# A nanobody interface with a Streptomycetaceae anti-sigma factor antagonist

The site on this anti-sigma factor antagonist from Streptomycetaceae posed a problem of mixed chemistry. Its helices presented leucine, isoleucine and valine side chains among small hydroxyl groups, while neighboring loops carried aspartates. A binder had to cover nonpolar surface without leaving polar groups cut off from both water and hydrogen-bond partners.

Target sequence: MTPPPSSFTFTVEVSRSTAHLHLAGDLDYDTGDTLVQEADRCLTDHPHLRELRLDCAHLCFCDSVGISSLLTIHRRTTARTVRLRLENSPPFLQRLLDVTGIQQLFAQPQTSQQAE

Starting nanobody sequence: QVQLQESGGGLVQPGGSLRLSCAASGFTLSKNINYWVRQAPEKGLEWVSTIIGDDGIAYYKDSVKGRFTVSRDNAKNTLYLQMNSLKPEDAAQYYCATVLNNRDNLTYRGQGTQVTVSS

In silico complex, binder last:
Amino acid sequence: MTPPPSSFTFTVEVSRSTAHLHLAGDLDYDTGDTLVQEADRCLTDHPHLRELRLDCAHLCFCDSVGISSLLTIHRRTTARTVRLRLENSPPFLQRLLDVTGIQQLFAQPQTSQQAE
Amino acid sequence: QVQLQESGGGLVQPGGSLRLSCAASGFTLSKNINYWVRQAPEKGLEWVSTIIGDDGIAYYKDSVKGRFTVSRDNAKNTLYLQMNSLKPEDAAQYYCATVLNNRDNLTYRGQGTQVTVSS
């Protein structure tokens, strides 16, 4: 018995003090926890990281759970003084982050954010 | 049909308080991303606050942190914005908005409620 094909995949590359996660597919209720767990693993396995970059060029969909996963990652990187960057966001994601004000979190120094 | 109905606006003096309400119908607020935006005359829409997830994690524009509180009553399917220590620059039409958790991520916005701050 094989599990069904994943609607979400990623690849990880770490170079110097930067980790790159290349995302593809749907970031939603089925896949958000997987991304959070991988981000945690990167931070734990590479305690000297200064930056985590999520390459979003191949994301096809992101819902409210997907956004919550990104916010969880932001809180975890902030706790370790690691800068989180979202790169190559497709138009749907840019609009979603912009209208909800969440894009603001990635454009500011992490010490000035008020997060729950 | 999806509807958002804001209420609670009015005239207050600087330093005063108002509580805005936003009643939602046709969808469940807690399963979506809910936020407040505002628009002053001759200005564009300005994001104010967002609440997301069943846990109700809230985020605020820097200029309103500590003065405004967004909250949600899931039983009444209603979003709130408690505004304290109001300043003249807070005067605007306030809109409740939601991004629906569907493949289109459709955005809905109410008609707004006016907040006026003057002596």

All structures and binding effects described here were predicted by computation, and none was measured. Residues were numbered sequentially along each chain, without an antibody numbering scheme. Each variant was made from, and compared with, the best nanobody so far, called the parent sequence.

## CDR2 and its neighboring loops

The first variant was Asn32Ser + Tyr59His. Binder Asn32, in CDR1, had only grazed target Ser64, whereas Tyr59, in CDR2, had rested against target Leu71 and Leu105. The pair was computed to be neutral and was not retained. Ser32 remained marginal, and His59 kept only the Leu105 contact, probably because its smaller ring could not span both leucines.

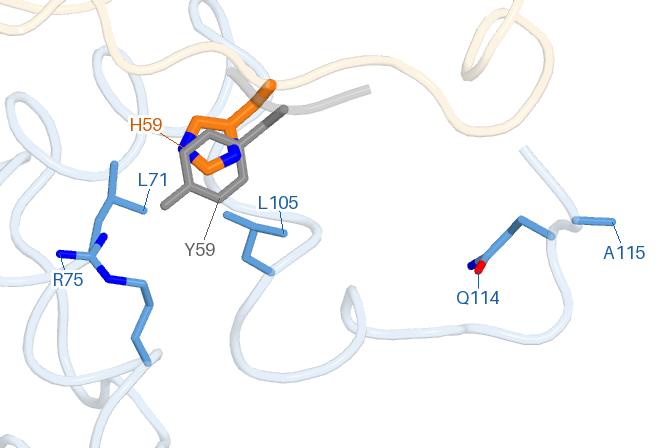
Tyr59His near target Leu71, Arg75 and Leu105, with the old side chain in gray, the new one in orange and target residues in blue. The close-ups each come from a single predicted structure, whose polar contacts are dashed; the text counts only contacts that most of the models share.

Ile57Asp + Asn102Trp changed a CDR2 residue that had brushed target Arg75 and a CDR3 residue that had brushed target Phe61. By the model, this variant was about as likely to bind as the parent sequence, which was kept. Asp57 formed a salt bridge with Arg75, and Trp102 lay against target Asp63, Ser64 and Leu96. However, hydrogen bonds from binder Asn101 to target Ser64 and from binder Thr107 to target Arg95 disappeared, so gains and losses may have canceled.

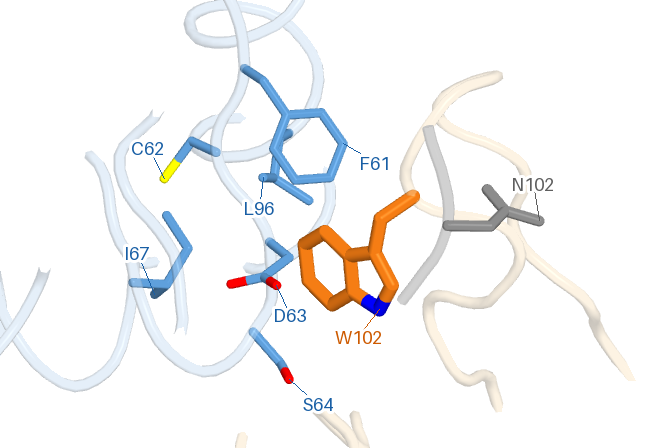
Asn102Trp with target Phe61, Asp63, Ser64 and Leu96.

## The surface facing target Ile67 and Thr100

In Ile33Leu + Thr50Gln, the original CDR1 isoleucine had contacted target Ser64, Ile67 and Thr100, and the CDR2 threonine had hydrogen-bonded to the backbone of that same Thr100. The variant was computed to be strongly unfavorable. No reliable binding geometry emerged, so new contacts could not be assigned. Leucine's different branching or glutamine's extra length may have disturbed a close fit.

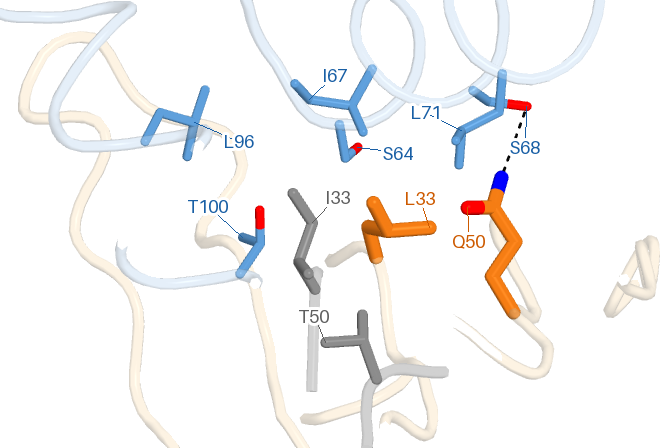
Ile33Leu + Thr50Gln with target Ser64, Ile67, Leu96 and Thr100.

Ile33Gln + Tyr59Lys replaced the same isoleucine together with the tyrosine that had covered target Leu71 and Leu105. This nanobody was far less likely to bind, by the model, and could not be placed with confidence. Both mutations put flexible, polar side chains where largely nonpolar contacts had been, a plausible cost that could not be divided between them.

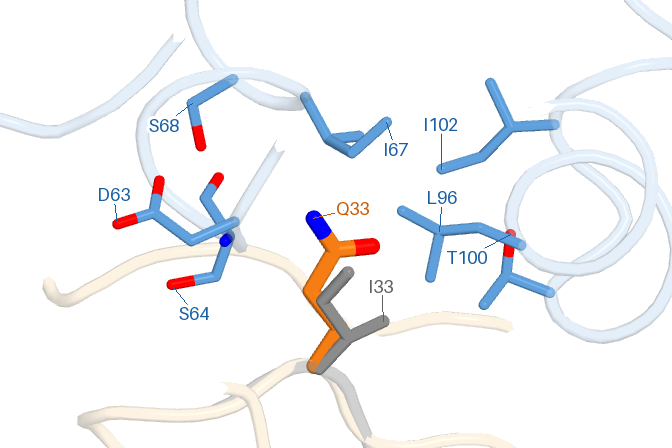
Ile33Gln, overlaid on the pose of the parent sequence, with target Ser64, Ile67, Leu96 and Thr100.

## The CDR1 edge near target Ser64

Asn32Ser was next made alone, at the position that had lightly touched target Ser64. It was computed to be favorable, and the variant became the parent sequence. Serine touched Ser64 just as lightly, so its direct contacts did not explain the gain; a smaller residue may have let CDR1 settle better. In hindsight, Tyr59His had probably offset this benefit in the first variant.

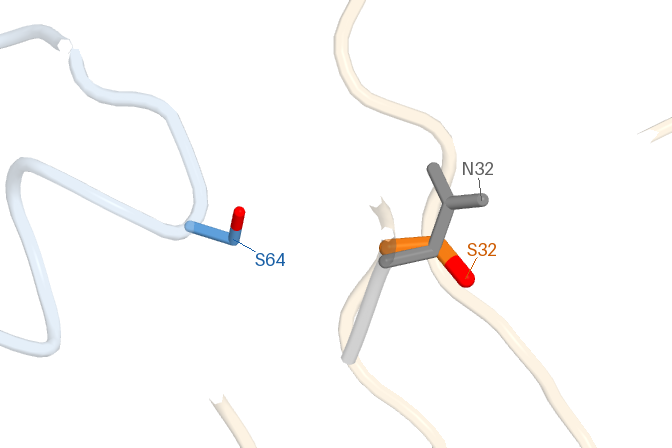
Asn32Ser beside target Ser64.

Lys31Arg altered the adjacent binder residue, also at the fringe of target Ser64. Predicted binding was essentially unchanged, and lysine was retained. Arginine preserved both the positive charge and the faint contact, consistent with a position that contributed little to the interface.

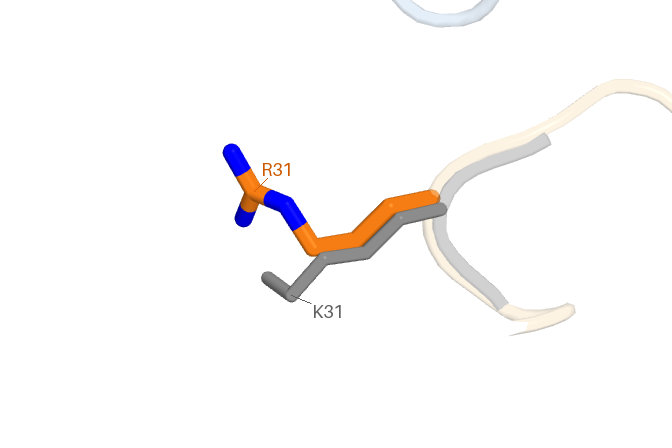
Lys31Arg, with no target residue close enough to be drawn.

## Side chains against the target helices

Thr50Leu + Val99Met exchanged the binder threonine bonded to the target Thr100 backbone and the CDR3 valine that had sat against target Leu96. The combination was computed to be highly unfavorable and gave no dependable model of the complex. Leucine had no hydroxyl to offer the backbone, and methionine may have crowded Leu96, but neither effect was isolated.

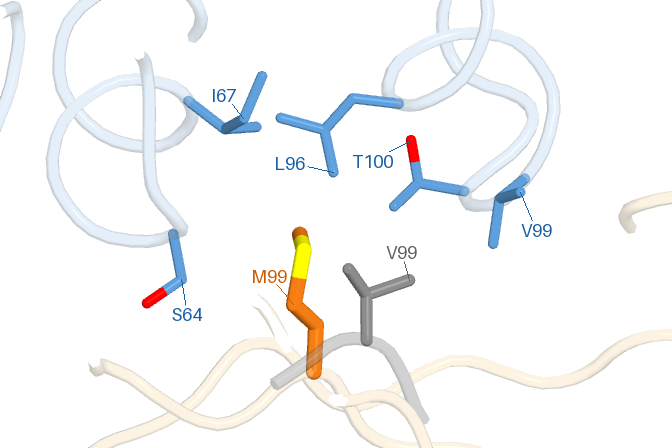
Binder Val99Met with target Leu96, Val99 and Thr100.

Ile52Thr changed a CDR2 residue that, in the current parent sequence, had contacted target Ser64 and Ile67. By the model, the variant was less likely to bind. The nanobody shifted, leaving Thr52 only skimming target Leu71. Binder Val99 gained contact with Ser64, but binder Ile33 lost target Leu96 and Thr100, and Asn101 lost its bond to the Ser64 backbone. The nonpolar bulk of Ile52 thus appeared to help seat the other loops.

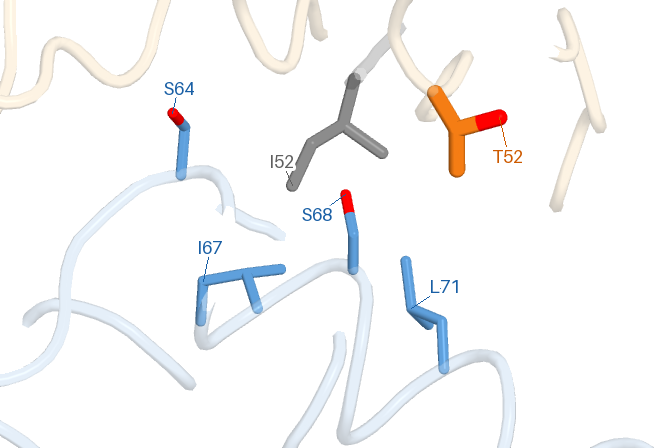
Ile52Thr with target Ser64, Ile67, Ser68 and Leu71.

Ile33Val shortened by one carbon a side chain that by then reached target Ser64, Ile67, Leu96 and Thr100. The mutation was computed to be unfavorable. Valine kept the other contacts but fell short of Leu96, and the bond from binder Asn101 to the Ser64 backbone was again absent. Isoleucine's full length seemed necessary to fill this space.

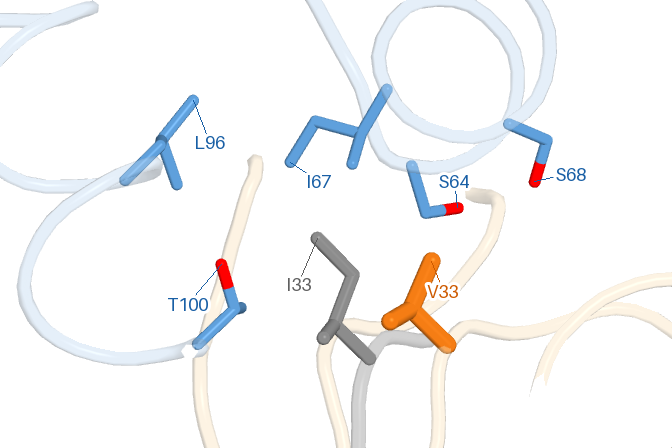
Ile33Val with target Ser64, Ile67, Leu96 and Thr100.

## Around target Asp63 and Ser64

Ser32Asn + Asn101Asp restored the starting residue at the edge of target Ser64 and changed the CDR3 asparagine that had contacted target Asp63 and hydrogen-bonded to Ser64's side chain and backbone. The net effect was computed to be neutral, and the parent sequence stood. Asp101 kept those interactions, although its charge lay close to that of Asp63. Asn32 made no stable contact, and binder Ile33 lost target Leu96. Because serine had been preferred at position 32, Asp101 may have compensated for the reversion.

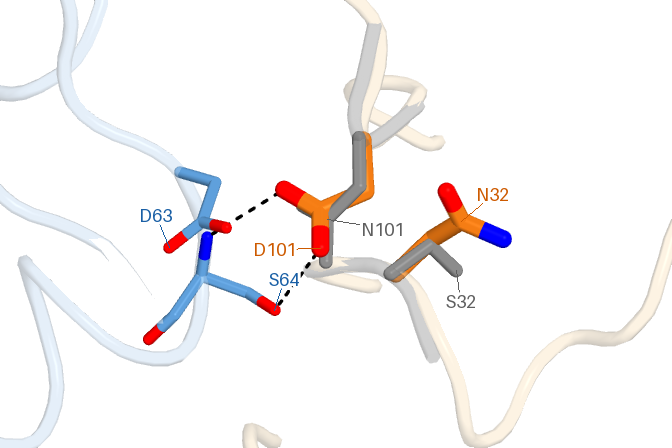
Ser32Asn + Asn101Asp with target Asp63 and Ser64.

Ile33Asn introduced an amide in place of the hydrocarbon lying among target Ser64, Ile67, Leu96 and Thr100. Binding became much less likely, by the model, and no trustworthy arrangement of the partners was found. This single mutation showed that position 33 alone could cause a large predicted loss, probably because an amide gave up water without finding adequate polar partners.

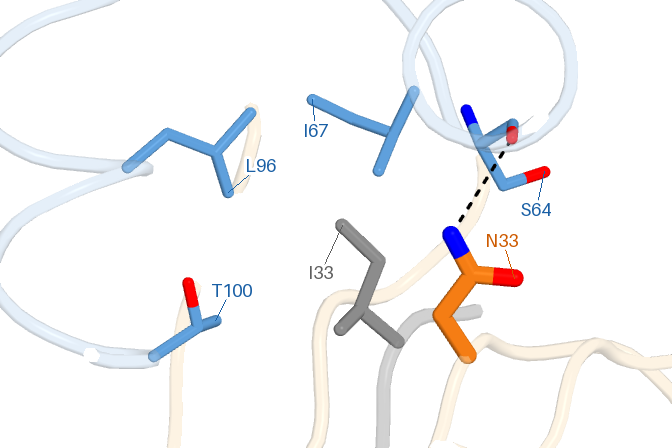
Ile33Asn with target Ser64, Ile67, Leu96 and Thr100.

## CDR1 and CDR2 from rim to center

Ser32Leu + Ile57Tyr enlarged two binder residues that had made glancing contacts with target Ser64 and Arg75, respectively. The pair was computed to be unfavorable. Tyr57 lay against Arg75, but binder Asn101 lost its contact with target Asp63 and its bond to the Ser64 backbone, and binder Asn105 lost its bond to the target Cys62 backbone. Added contact at the rim apparently did not repay the disturbance to CDR3.

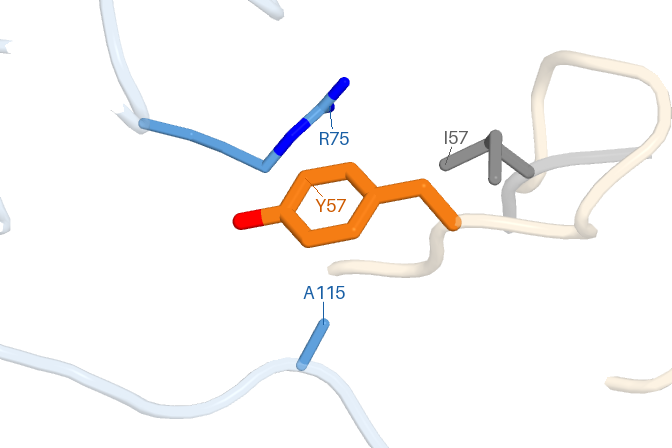
Ile57Tyr with target Arg75 and Ala115.

Tyr35Asp + Ile52Asn replaced a CDR1 ring that had covered target Val99 and Thr100 and the isoleucine adjoining target Ser64 and Ile67. By the model, this variant was far less likely to bind, and its position on the target was uncertain. Loss of nonpolar surface was a likely cause, in line with Ile52Thr, and burial of the new carboxylate may have added to it.

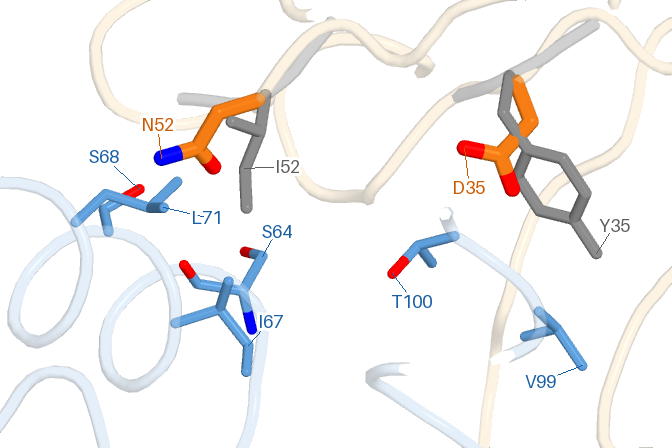
Tyr35Asp + Ile52Asn, overlaid on the pose of the parent sequence, with target Ser64, Ile67, Val99 and Thr100.

Ser32His placed a ring where serine had scarcely reached target Ser64. It was computed to be unfavorable. Histidine made no closer contact, while binder Asn101 and Asn105 lost their bonds to the backbones of target Ser64 and Cys62. The same bonds had vanished in the variant containing Leu32, suggesting that bulk here acted indirectly, by displacing CDR3.

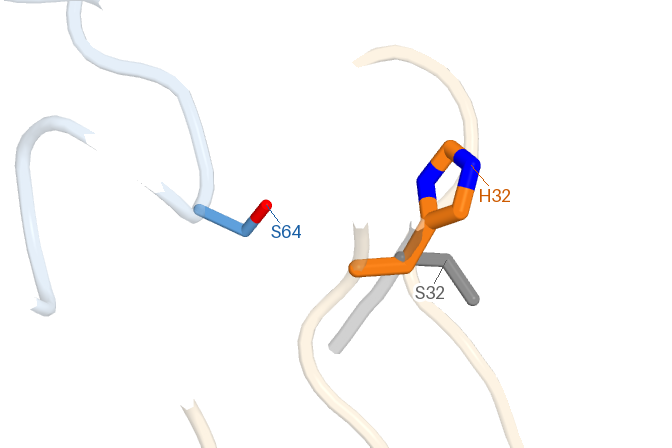
Ser32His beside target Ser64.

## The charged flanks and the helices between them

Ile57Met + Asn101Asp combined a mutation at the fringe of target Arg75 with another at the asparagine that had engaged target Asp63 and Ser64. The variant was more likely to bind, by the model, and became the parent sequence. Met57 still only brushed Arg75, and Asp101 kept the Ser64 hydrogen bonds despite the like charge of Asp63. The contacts did not explain the gain. A carboxylate may have accepted stronger hydrogen bonds, which would fit the earlier Asp101 variant, but neither mutation was examined alone.

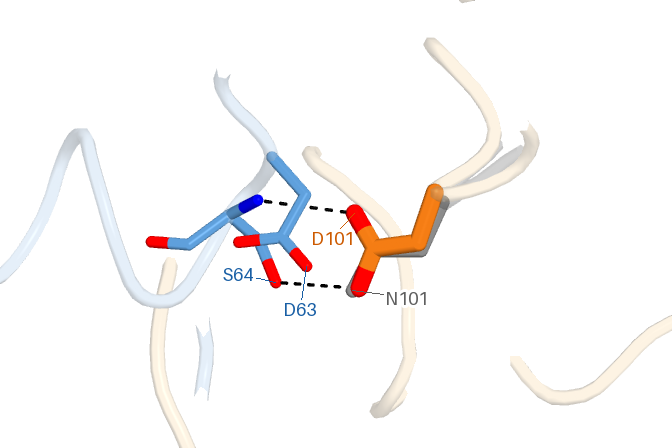
Asn101Asp with target Asp63 and Ser64.

Thr50His + Ile52Ser changed the binder threonine bonded to the target Thr100 backbone and the isoleucine resting on target Ser64 and Ile67. It was computed to be strongly unfavorable, with no credible docking geometry. Histidine may have been too large for threonine's place, and serine too small and polar for isoleucine's.

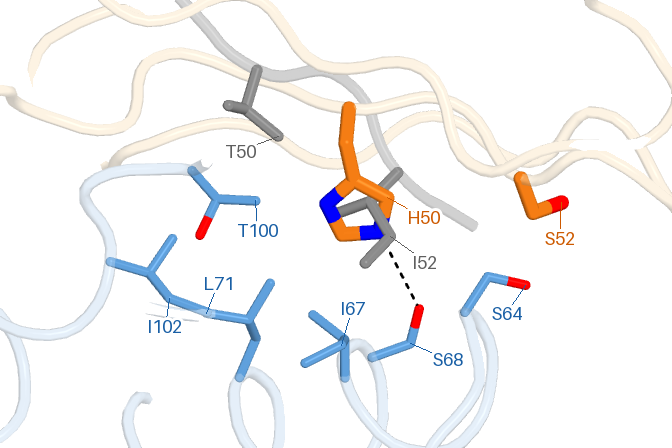
Thr50His + Ile52Ser with target Ser64, Ile67, Leu71 and Thr100.

## The whole interface

The best design overall carried Asn32Ser + Ile57Met + Asn101Asp. It was more likely to bind than the starting nanobody, by the model, and its interface was predicted with moderate confidence.

Final nanobody sequence: QVQLQESGGGLVQPGGSLRLSCAASGFTLSKSINYWVRQAPEKGLEWVSTIIGDDGMAYYKDSVKGRFTVSRDNAKNTLYLQMNSLKPEDAAQYYCATVLDNRDNLTYRGQGTQVTVSS

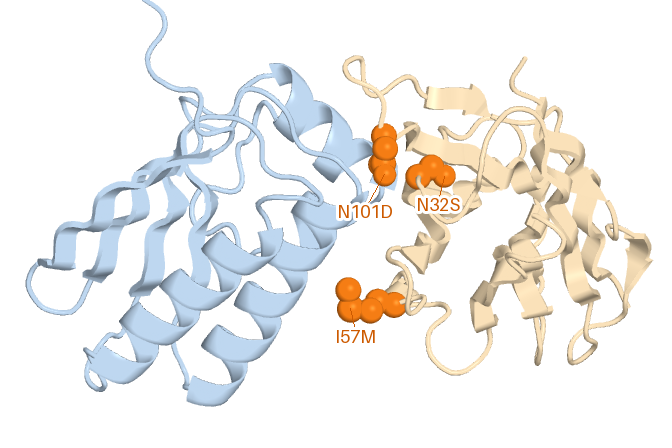
The final complex, with the target in pale blue, the binder in pale orange and side chains that differ from the start as orange spheres.

The predictions favored a closely fitted nonpolar center on the target helices. The clearest evidence was for binder Ile33, spanning target Ser64, Ile67, Leu96 and Thr100, and for binder Ile52 beside it. Binder Tyr35, Tyr59 and Val99 extended this surface, and the compact Thr50 bonded to the target Thr100 backbone, although these were mutated only in pairs. Framework Trp47 bonded to the same backbone and was never varied.

At the polar edge, the predictions favored a small serine at binder position 32 and an intact CDR3 network: a hydrogen-bond acceptor at 101 facing target Ser64, Arg103 paired with target Asp26, and Asn105 bonded to the target Cys62 backbone. Binder positions 31 and 57 appeared more permissive. The changes to avoid, by the model, were shorter or polar residues at 33 and 52, bulk at 32 and probably at 50, and new rim contacts gained at the expense of CDR3 hydrogen bonds.